The binder covers a patch of a YraN family protein from a Bacteroidota bacterium where a helical stretch runs through a loop into a strand, with a neighbouring strand and the end of the chain at its edges.

Target sequence: MGPYGEALAAAYLRTQGYRLLFQNWRSGPHEIDLIAWHQGELAFIEVRTVSAHAPSPPETSIGPSKQAALHRAIQHFLQENPAYSALPARIDIVAIRLTHPPEVVLLPDAFR

Starting antibody Fv: VH: QVQLQQSGADLVRPGASVKLSCTASGFKSTFDFMHWVKQRPEQGLEWIGRILPANGDTKYAPKFQDKATLTADTSSNTAYLQLSSLTSEDTAVYYCGRVLSKKSWGQGTTLTVSS VL: DIVMTQSQKLMSTSVGDRVSITCKASQIVGDFVAWYQQKPGQSPKPLIYLADDRSTGVPDRFTGSGSGTDFTLTINNVQSDDLADYFCLQMKTDPLTFGAGTKLELK

Structure prediction before any mutation:
């Protein structure tokens, strides 16, 4: 995952009415690409990019081990940032194919 | 939608303990906290604490540190508030709430502590 | 603990009016303020998150504003269904703390 893909996702999400709160949040082994407020919910955002010529679409489902890792990262984030523990929350995916112009797909509430 | 169902009203004597329950109807994320709030007419709303049911982690308001114990049973999707050494000051309505619910709070449980 | 002060305990209004309910934090809480509505016999319901974002399904005549320490809930074109208690909550720092509430009633 490159900084370009995450910057592109952040810019796209701002056009979609997201209020970005954290970018590239990290604590120990835990990482969350983007954290935002949107339409009454706290969105934890996973950014996925593929090259322009990749054979599979970037919007494919995230596998169980990546989902579990993201859930652990969210738990750790909430433990470190108690302000957010009372907010309704979801997980979104921003999927990007690095064509020109980039193809961006937003999958809100992608999994729980 | 997740719905939160709280245990019914309870009448208890001073010095006793009570365990109030809050059951969620549905599966939710392992990062979804359950919060507890006390309401008395003259004292307003007071946050008791929160629990993360997935791992049992708790945080309490200092005022409730020695009064309240939060637990959860993930197999039944139920969170519990245990109140110890009850006094008349514990007479209140107690609410539970989850972060991911559009209806953020349960219906409330009225506890009456009567000598 | 952060004290949330709602200086207006009771506000009398008429249908169609604009009402502003204030809440002041004893310390900077940034945007981490929520507003709740409570009707008699009911649990509190969320109205506003992060100082100015309406929860889904809340009419747009409810608006939140402010940042830092001073926060306002404004109700435009008050309806009879809006007669309730209104509470602010700070969620910046544990313990979470509520304002004492403002009751909105008809004249």
């Amino acid at each position: 995952m490159g900084p370009y893909g995450e910057a592109l996702a952040a810019a796209y999400l701002r056009t979609q009415g997201y209020r970005l709160l954290f970018q590239n949040w990290r604590s120990g082994p835990h990482e969350i690409d983007l954290i935002a407020w949107h339409q009454g919910e706290l969105a934890f955002i996973e950014v996925r990019t593929v090259s322009a010529h990749a054979p599979s679409p970037p919007e494919t489902s995230i596998g169980p081990s990546k989902q579990a890792a993201l859930h652990r990262a969210i738990q750790h984030f909430l433990q470190e940032n108690p302000a957010y523990s009372a907010l309704p929350a979801r997980i979104d995916i921003v999927a990007i194919r690095l064509t020109h112009p980039p193809e961006v797909v937003l999958l809100p509430d992608a999994f729980r | 939608q997740v719905q939160l169902q709280q245990s019914g009203a309870d009448l208890v004597r001073p010095g006793a303990s009570v365990k109030l329950s809050c059951t969620a109807s549905g599966f939710k994320s392992t990062f979804d906290f359950m919060h507890w709030v006390k309401q008395r007419p003259e004292q307003g709303l007071e946050w008791i604490g929160r629990i993360l049911p997935a791992n049992g982690d708790t945080k309490y308001a200092p005022k409730f540190q020695d009064k309240a114990t939060l637990t959860a049973d993930t197999s039944s999707n139920t969170a519990y508030l245990q109140l110890s050494s009850l006094t008349s000051e514990d007479t209140a309505v107690y609410y539970c709430g989850r972060v991911l619910s559009k209806k953020s709070w349960g219906q409330g449980t009225t506890l009456t502590v009567s000598s | 603990d952060i004290v949330m002060t709602q200086s207006q305990k009771l506000m009398s209004t008429s249908v169609g009016d604009r009402v502003s309910i204030t809440c002041k934090a004893s310390q900077i809480v940034g945007d981490f303020v929520a507003w709740y509505q409570q009707k008699p016999g009911q649990s509190p319901k969320p109205l506003i998150y992060l100082a100015d974002d309406r929860s889904t399904g809340v009419p747009d005549r409810f608006t939140g504003s402010g940042s830092g320490t001073d926060f306002t809930l404004t109700i435009n074109n008050v309806q009879s269904d809006d007669l309730a208690d209104y509470f602010c909550l700070q969620m910046k720092t544990d313990p979470l703390t509520f304002g004492a509430g403002t009751k909105l009633e008809l004249k």

H: and L: mark the binder's heavy and light chains, numbered sequentially rather than by an antibody scheme. Residues without a prefix, such as histidine H71, belong to the target. Every structure and binding effect here comes from computation, not measurement.

At the outset, CDR-H1 and CDR-H2 lie along the helical stretch, CDR-H3 meets the A86–P88 loop, and the light chain reaches W37, A83 and Y84. Each mutant is compared with the template, the best design so far.

If H:H35L + H:R50N + H:L52V + L:L50G were built, would it beat the template? Probably not; it is predicted to fall far short. In the template, H:H35 hydrogen-bonds to the S85 backbone, H:R50 rests against S85, H:L52 against Q75, and L:L50 against W37. The mutant cannot be placed reliably, so its contacts are unknown. Removing a polar group and shortening three side chains may cost too much at once.

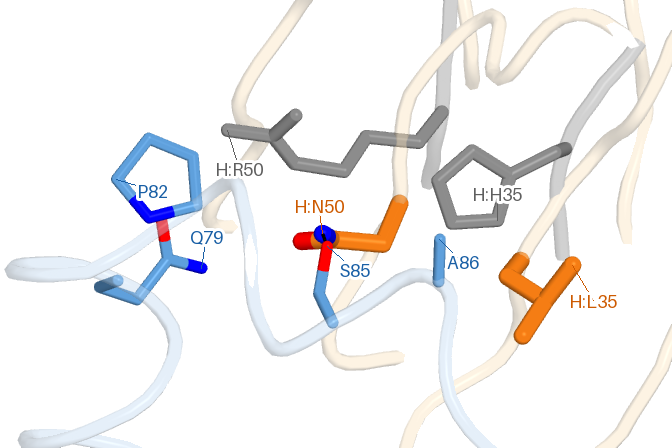
H:H35L and H:R50N near Q79, P82, S85 and A86, with old side chains in gray, new ones in orange and target residues in blue. These views use one predicted model apiece and draw its polar contacts as dashes; the discussion ignores those that don't recur across predictions.

Is H:F31Y + H:H35L worth synthesizing for tighter binding? No, it is expected to bind much worse. H:F31, in CDR-H1, sits among H71, I74, A89 and I91, a mostly hydrophobic spot where tyrosine's hydroxyl might lack a partner. Again there is no trustworthy pose. H:H35L is common to both setbacks, which makes it a suspect without isolating it.

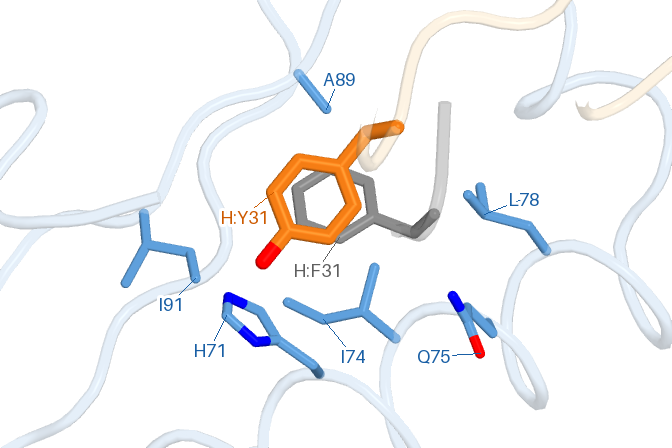
H:F31Y beside H71, I74, A89 and I91.

Does H:T30R + H:R50Y bind more tightly than the template? No, far less tightly in the prediction. H:T30 hydrogen-bonds to Q75, partly through its backbone, and H:R50 in CDR-H2 contacts S85. A long arginine and a rigid ring may fit poorly so close to the helix, though the modelled complex is too uncertain to show it.

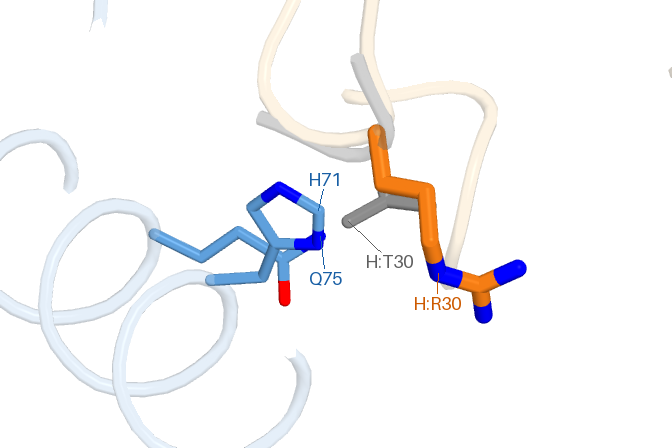
H:T30R near H71 and Q75.

Is predicted binding worse or better with H:S29G + L:L96R? Much worse. H:S29 only grazes H71 and R112, and L:L96 in CDR-L3 only grazes A86, so these contacts explain little, and no dependable pose emerges. Glycine could loosen CDR-H1, or arginine could bury a charge where the two antibody chains meet.

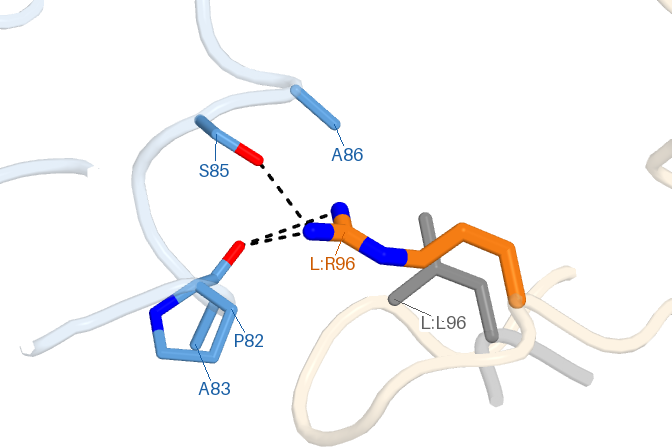
L:L96R near P82, A83, S85 and A86.

Does H:S29D + H:L100E + L:F32L + L:D52W bring about stronger binding? No, computed binding weakens. In the template, H:L100 lies against P88, L:F32 against A83 and Y84, and L:D52 forms a salt bridge with R19. The mutant's placement is unresolved, but a charge facing proline, a lost aromatic ring and a lost ion pair are all plausible costs.

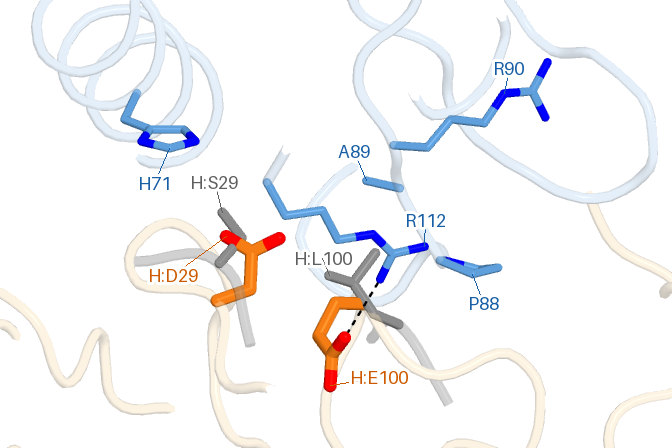
H:L100E and H:S29D near H71, P88, R90 and R112.

Would H:K28N + H:D57Y hold the target more tightly or more loosely? More tightly, the prediction says. H:K28 puts a positive charge near R112, and neutral asparagine presumably relieves that repulsion, though it makes no lasting contact here. In CDR-H2, H:Y57 leans against Q79 where aspartate made a hydrogen bond, and H:N55 now bonds to Q79 instead. L:L50 also reaches L87, while the bond from H:H35 to S85 drops out. Either replacement could be responsible, and both enter the template.

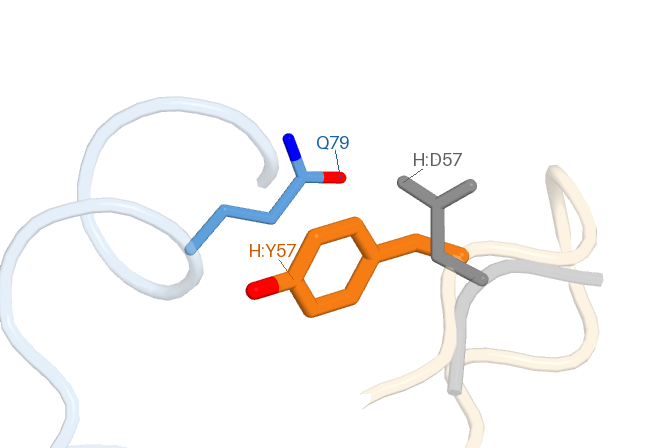
H:D57Y beside Q79.

Assuming H:R50W + H:Y57T were made, would it outdo this new template? Probably not; it is modelled as far weaker. The tryptophan contacts P82 instead of S85, and threonine hardly reaches Q79. The bond from H:N55 to Q79 goes too. Light-chain salt bridges to R19 appear but apparently cannot make up for the loosened hold on the helix.

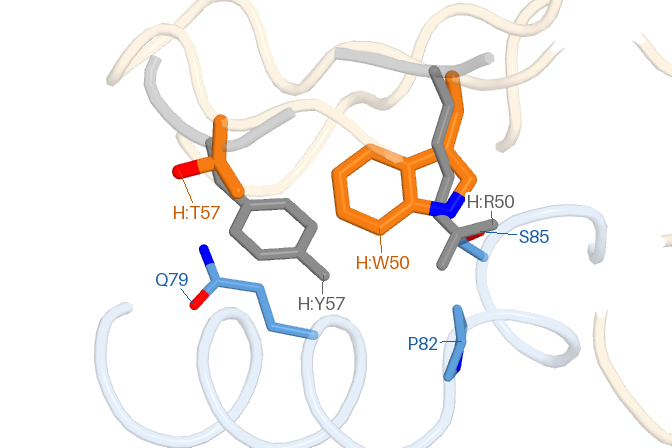
H:R50W and H:Y57T near Q79, P82 and S85.

Is H:F31I + H:Y57F worth making for a tighter grip? Probably not; predicted binding looks unchanged. Isoleucine keeps I74, A89 and I91, gives up H71 and L78, and adds R90, so its contacts shift toward the strand. H:F57 meets Q79 as tyrosine did, suggesting that the ring matters more than the hydroxyl. The template stays as it is.

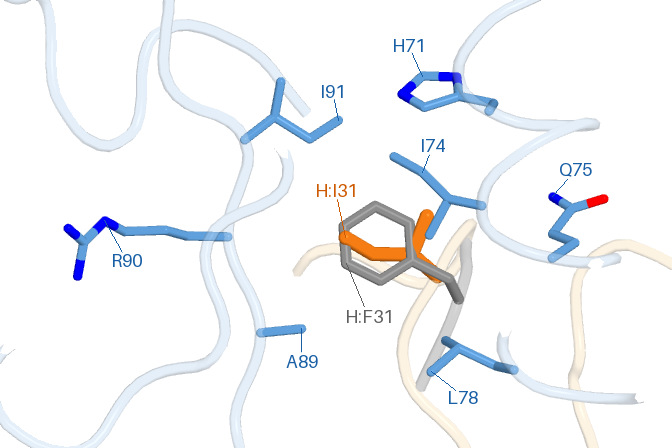
H:F31I among H71, I74, L78, A89, R90 and I91.

Does H:T30S + H:F31I + H:D32N + H:S101G bind more tightly than the template? Yes, much more tightly by the computation. H:D32 had no stable partner, but H:N32 nestles against A89 and hydrogen-bonds to its backbone. An amide can donate a hydrogen bond, which a charged aspartate cannot, and it is cheaper to bury. H:I31 again covers I74, A89, R90 and I91, while H:S30 keeps the backbone bond to Q75.

In CDR-H3, glycine gives up serine's bond to the A86 backbone, but H:R98 and H:L100 gain contact with P88. H:H35 also recovers its bond to S85. The new link to the strand is an attractive explanation, though no mutant tests it alone. All four replacements are carried forward.

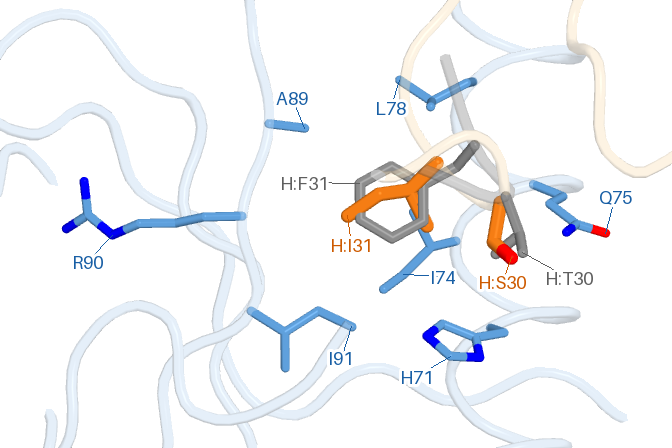
H:F31I and H:T30S near H71, I74, Q75, A89 and I91.

Is binding worse or better with H:I31F + H:N32Y + H:F33Y + H:Y57D? Far worse, as modelled. H:F31 now reaches only H71, and H:Y32 meets I74 rather than bonding to A89. H:Y33 retains L78 and S85, but H:D57 scarcely reaches Q79, and the bonds from H:S30 to Q75 and H:R50 to S85 vanish. Phenylalanine fitted at H:31 earlier, so the trouble may be adjacent rings pushing CDR-H1 off the strand.

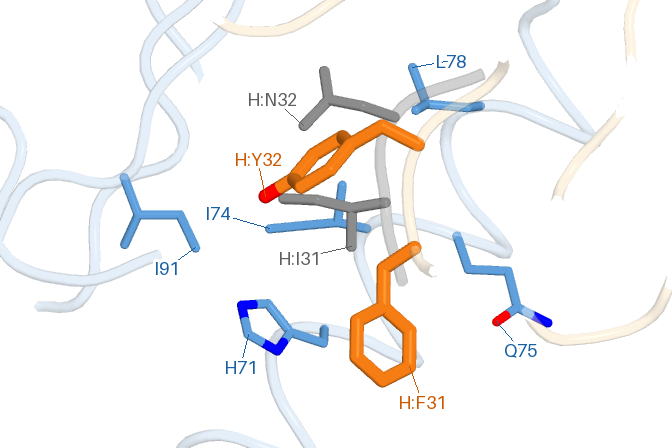
H:I31F and H:N32Y near H71, I74 and I91, with the old binder laid onto the new pose.

Does H:G26S + L:L50M produce stronger binding? No, it is predicted to weaken. The backbone of H:G26 hydrogen-bonds to R112, and serine loses that contact, perhaps because the loop needs glycine's freedom. In CDR-L2, methionine lies against W37 just as leucine did. H:L100 also moves from P88 toward A86 and L87.

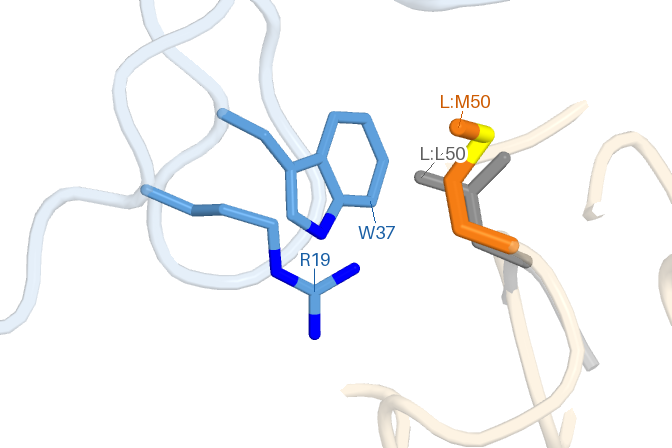
L:L50M near R19 and W37.

Would H:G101P + L:D53L bind more tightly or more loosely? More loosely, according to the prediction. L:D53 accepts a hydrogen bond from W37, which leucine cannot do, and the leucine finds no lasting contact in exchange. Proline loses glycine's faint contact with P88 and may also constrain CDR-H3.

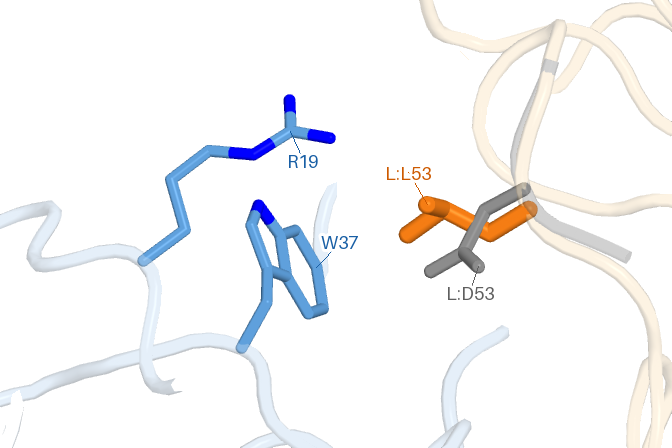
L:D53L near R19 and W37.

If H:N28G + L:L96E were built, would it surpass the template? Probably not; it is expected to trail by a wide margin. In this template H:N28 rests against R112, a contact that glycine loses. L:E96 brushes A86 as leucine did. The visible changes seem small for such a drop, so a more flexible CDR-H1 or a poorly solvated glutamate may contribute.

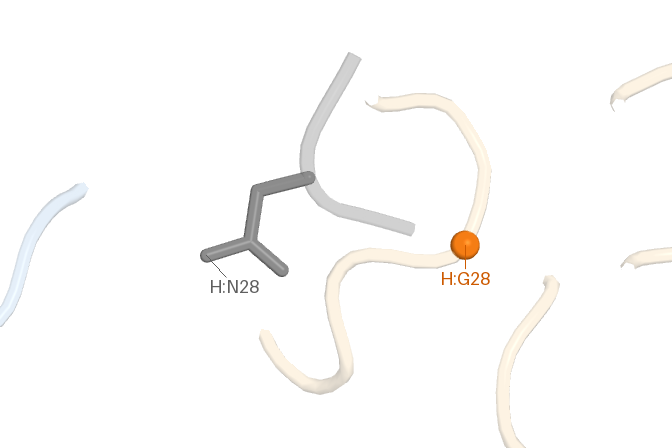
H:N28G, with the old binder laid onto the new pose and no target residue close enough to draw.

Is H:I31W + H:N55L worth synthesizing? No, its predicted binding is much poorer. Tryptophan may be too large for the space isoleucine fills between I74 and the strand, and leucine cannot reproduce the hydrogen bond from H:N55 to Q79. Both ideas remain guesses, since the mutant has no reliable pose.

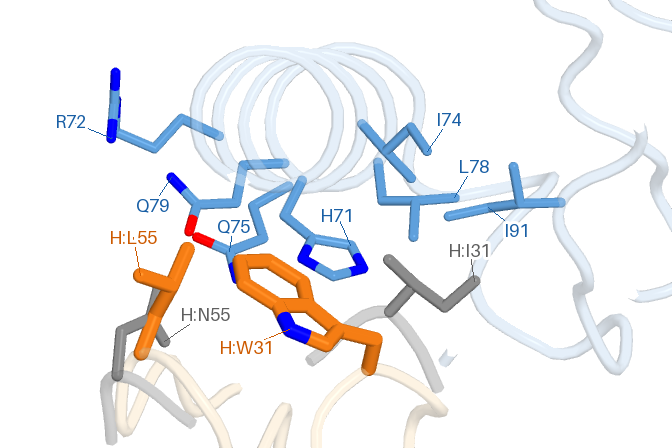
H:I31W and H:N55L near I74, Q75, Q79 and I91, with the mutant laid onto the earlier design's pose.

Does H:S30M + L:F32H bind more tightly? No, about as tightly in the model. Methionine preserves the contact with H71 and the bond to Q75, which comes from the backbone and so needs no particular side chain. In CDR-L1, histidine keeps A83 but loses Y84. Both positions seem to allow some variety, and the template is retained.

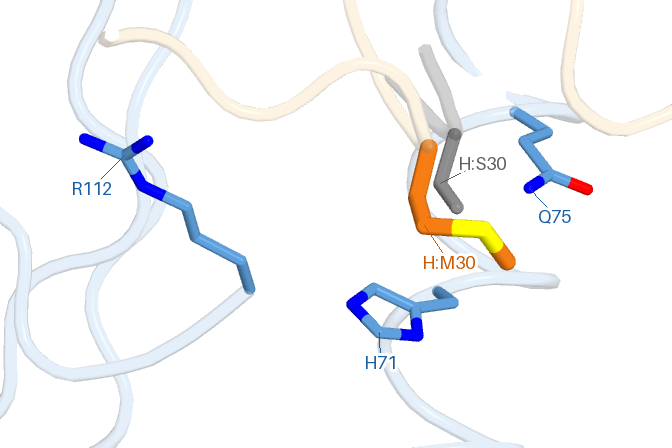
H:S30M near H71, Q75 and R112.

Is computed binding worse or better with H:A54G + L:S55A? Better. H:54 only skims Q75 before and after, and L:55 has no consistent target contact in either form. Elsewhere L:L50 regains L87 and H:R98 leaves P88. The contacts do not really explain the gain, which may come from how the two CDR2 loops settle. Both replacements join the template.

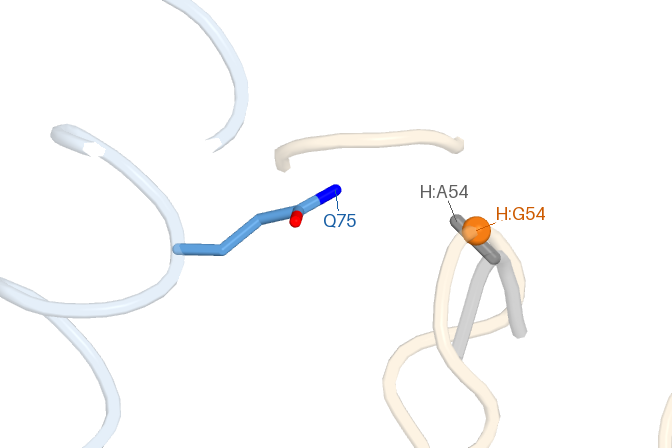
H:A54G beside Q75.

Does H:N28W + H:I31L lead to stronger binding? No, the prediction is a large loss. In the current template H:N28 hydrogen-bonds to H71 and the F111 backbone and lies against F111 and R112. Tryptophan keeps none of this. H:L31 holds I74 and I91 and adds H71, but loses A89 and R90, while H:N32 stops packing against A89. CDR-H1 appears to lose its fit at both the strand and the target's tail.

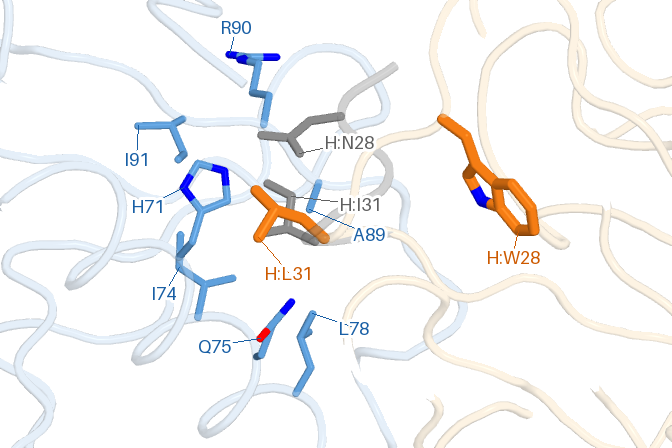
H:I31L and H:N28W near H71, I74, A89, R90 and I91.

The best design overall therefore carries H:K28N + H:T30S + H:F31I + H:D32N + H:A54G + H:D57Y + H:S101G + L:S55A. It is predicted to bind far better than the starting antibody, with a confidently modelled interface.

Final sequence: VH: QVQLQQSGADLVRPGASVKLSCTASGFNSSINFMHWVKQRPEQGLEWIGRILPGNGYTKYAPKFQDKATLTADTSSNTAYLQLSSLTSEDTAVYYCGRVLGKKSWGQGTTLTVSS VL: DIVMTQSQKLMSTSVGDRVSITCKASQIVGDFVAWYQQKPGQSPKPLIYLADDRATGVPDRFTGSGSGTDFTLTINNVQSDDLADYFCLQMKTDPLTFGAGTKLELK

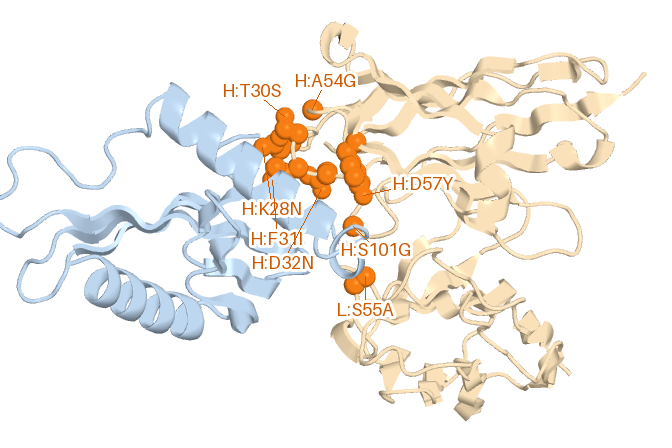
The final complex, with the target in pale blue, the binder in pale orange and side chains that differ from the start as orange spheres.

So what does this target want? Every mutant combines replacements, so single-position lessons are inferences, but the predictions favor a closely fitted CDR-H1. That means a neutral amide at H:28 for H71 and the F111–R112 tail, isoleucine at H:31 between I74 and the strand, and asparagine at H:32 for the A89 backbone. H:30 bonds to Q75 through its backbone and accepts serine, threonine or methionine.

Along the helix, the favored designs keep H:F33 against L78, H:H35 and H:R50 at S85, and H:L52 at Q75. They meet Q79 with a hydrogen-bonding H:N55 and an aromatic ring at H:57. Hydrophobic H:V99 and L:M91 cover the A86–L87 loop, a ring at L:32 meets A83, and L:Y49, L:L50 and the hydrogen-bond acceptor L:D53 surround W37. Glycine is favored at H:26, H:54 and H:101.

The predictions argue against a positive charge facing R112, tryptophan at H:28 or H:31, large rings at H:32 or H:50, a charge at L:96, and leucine in place of the hydrogen-bonding side chains at H:35, H:55 and L:53.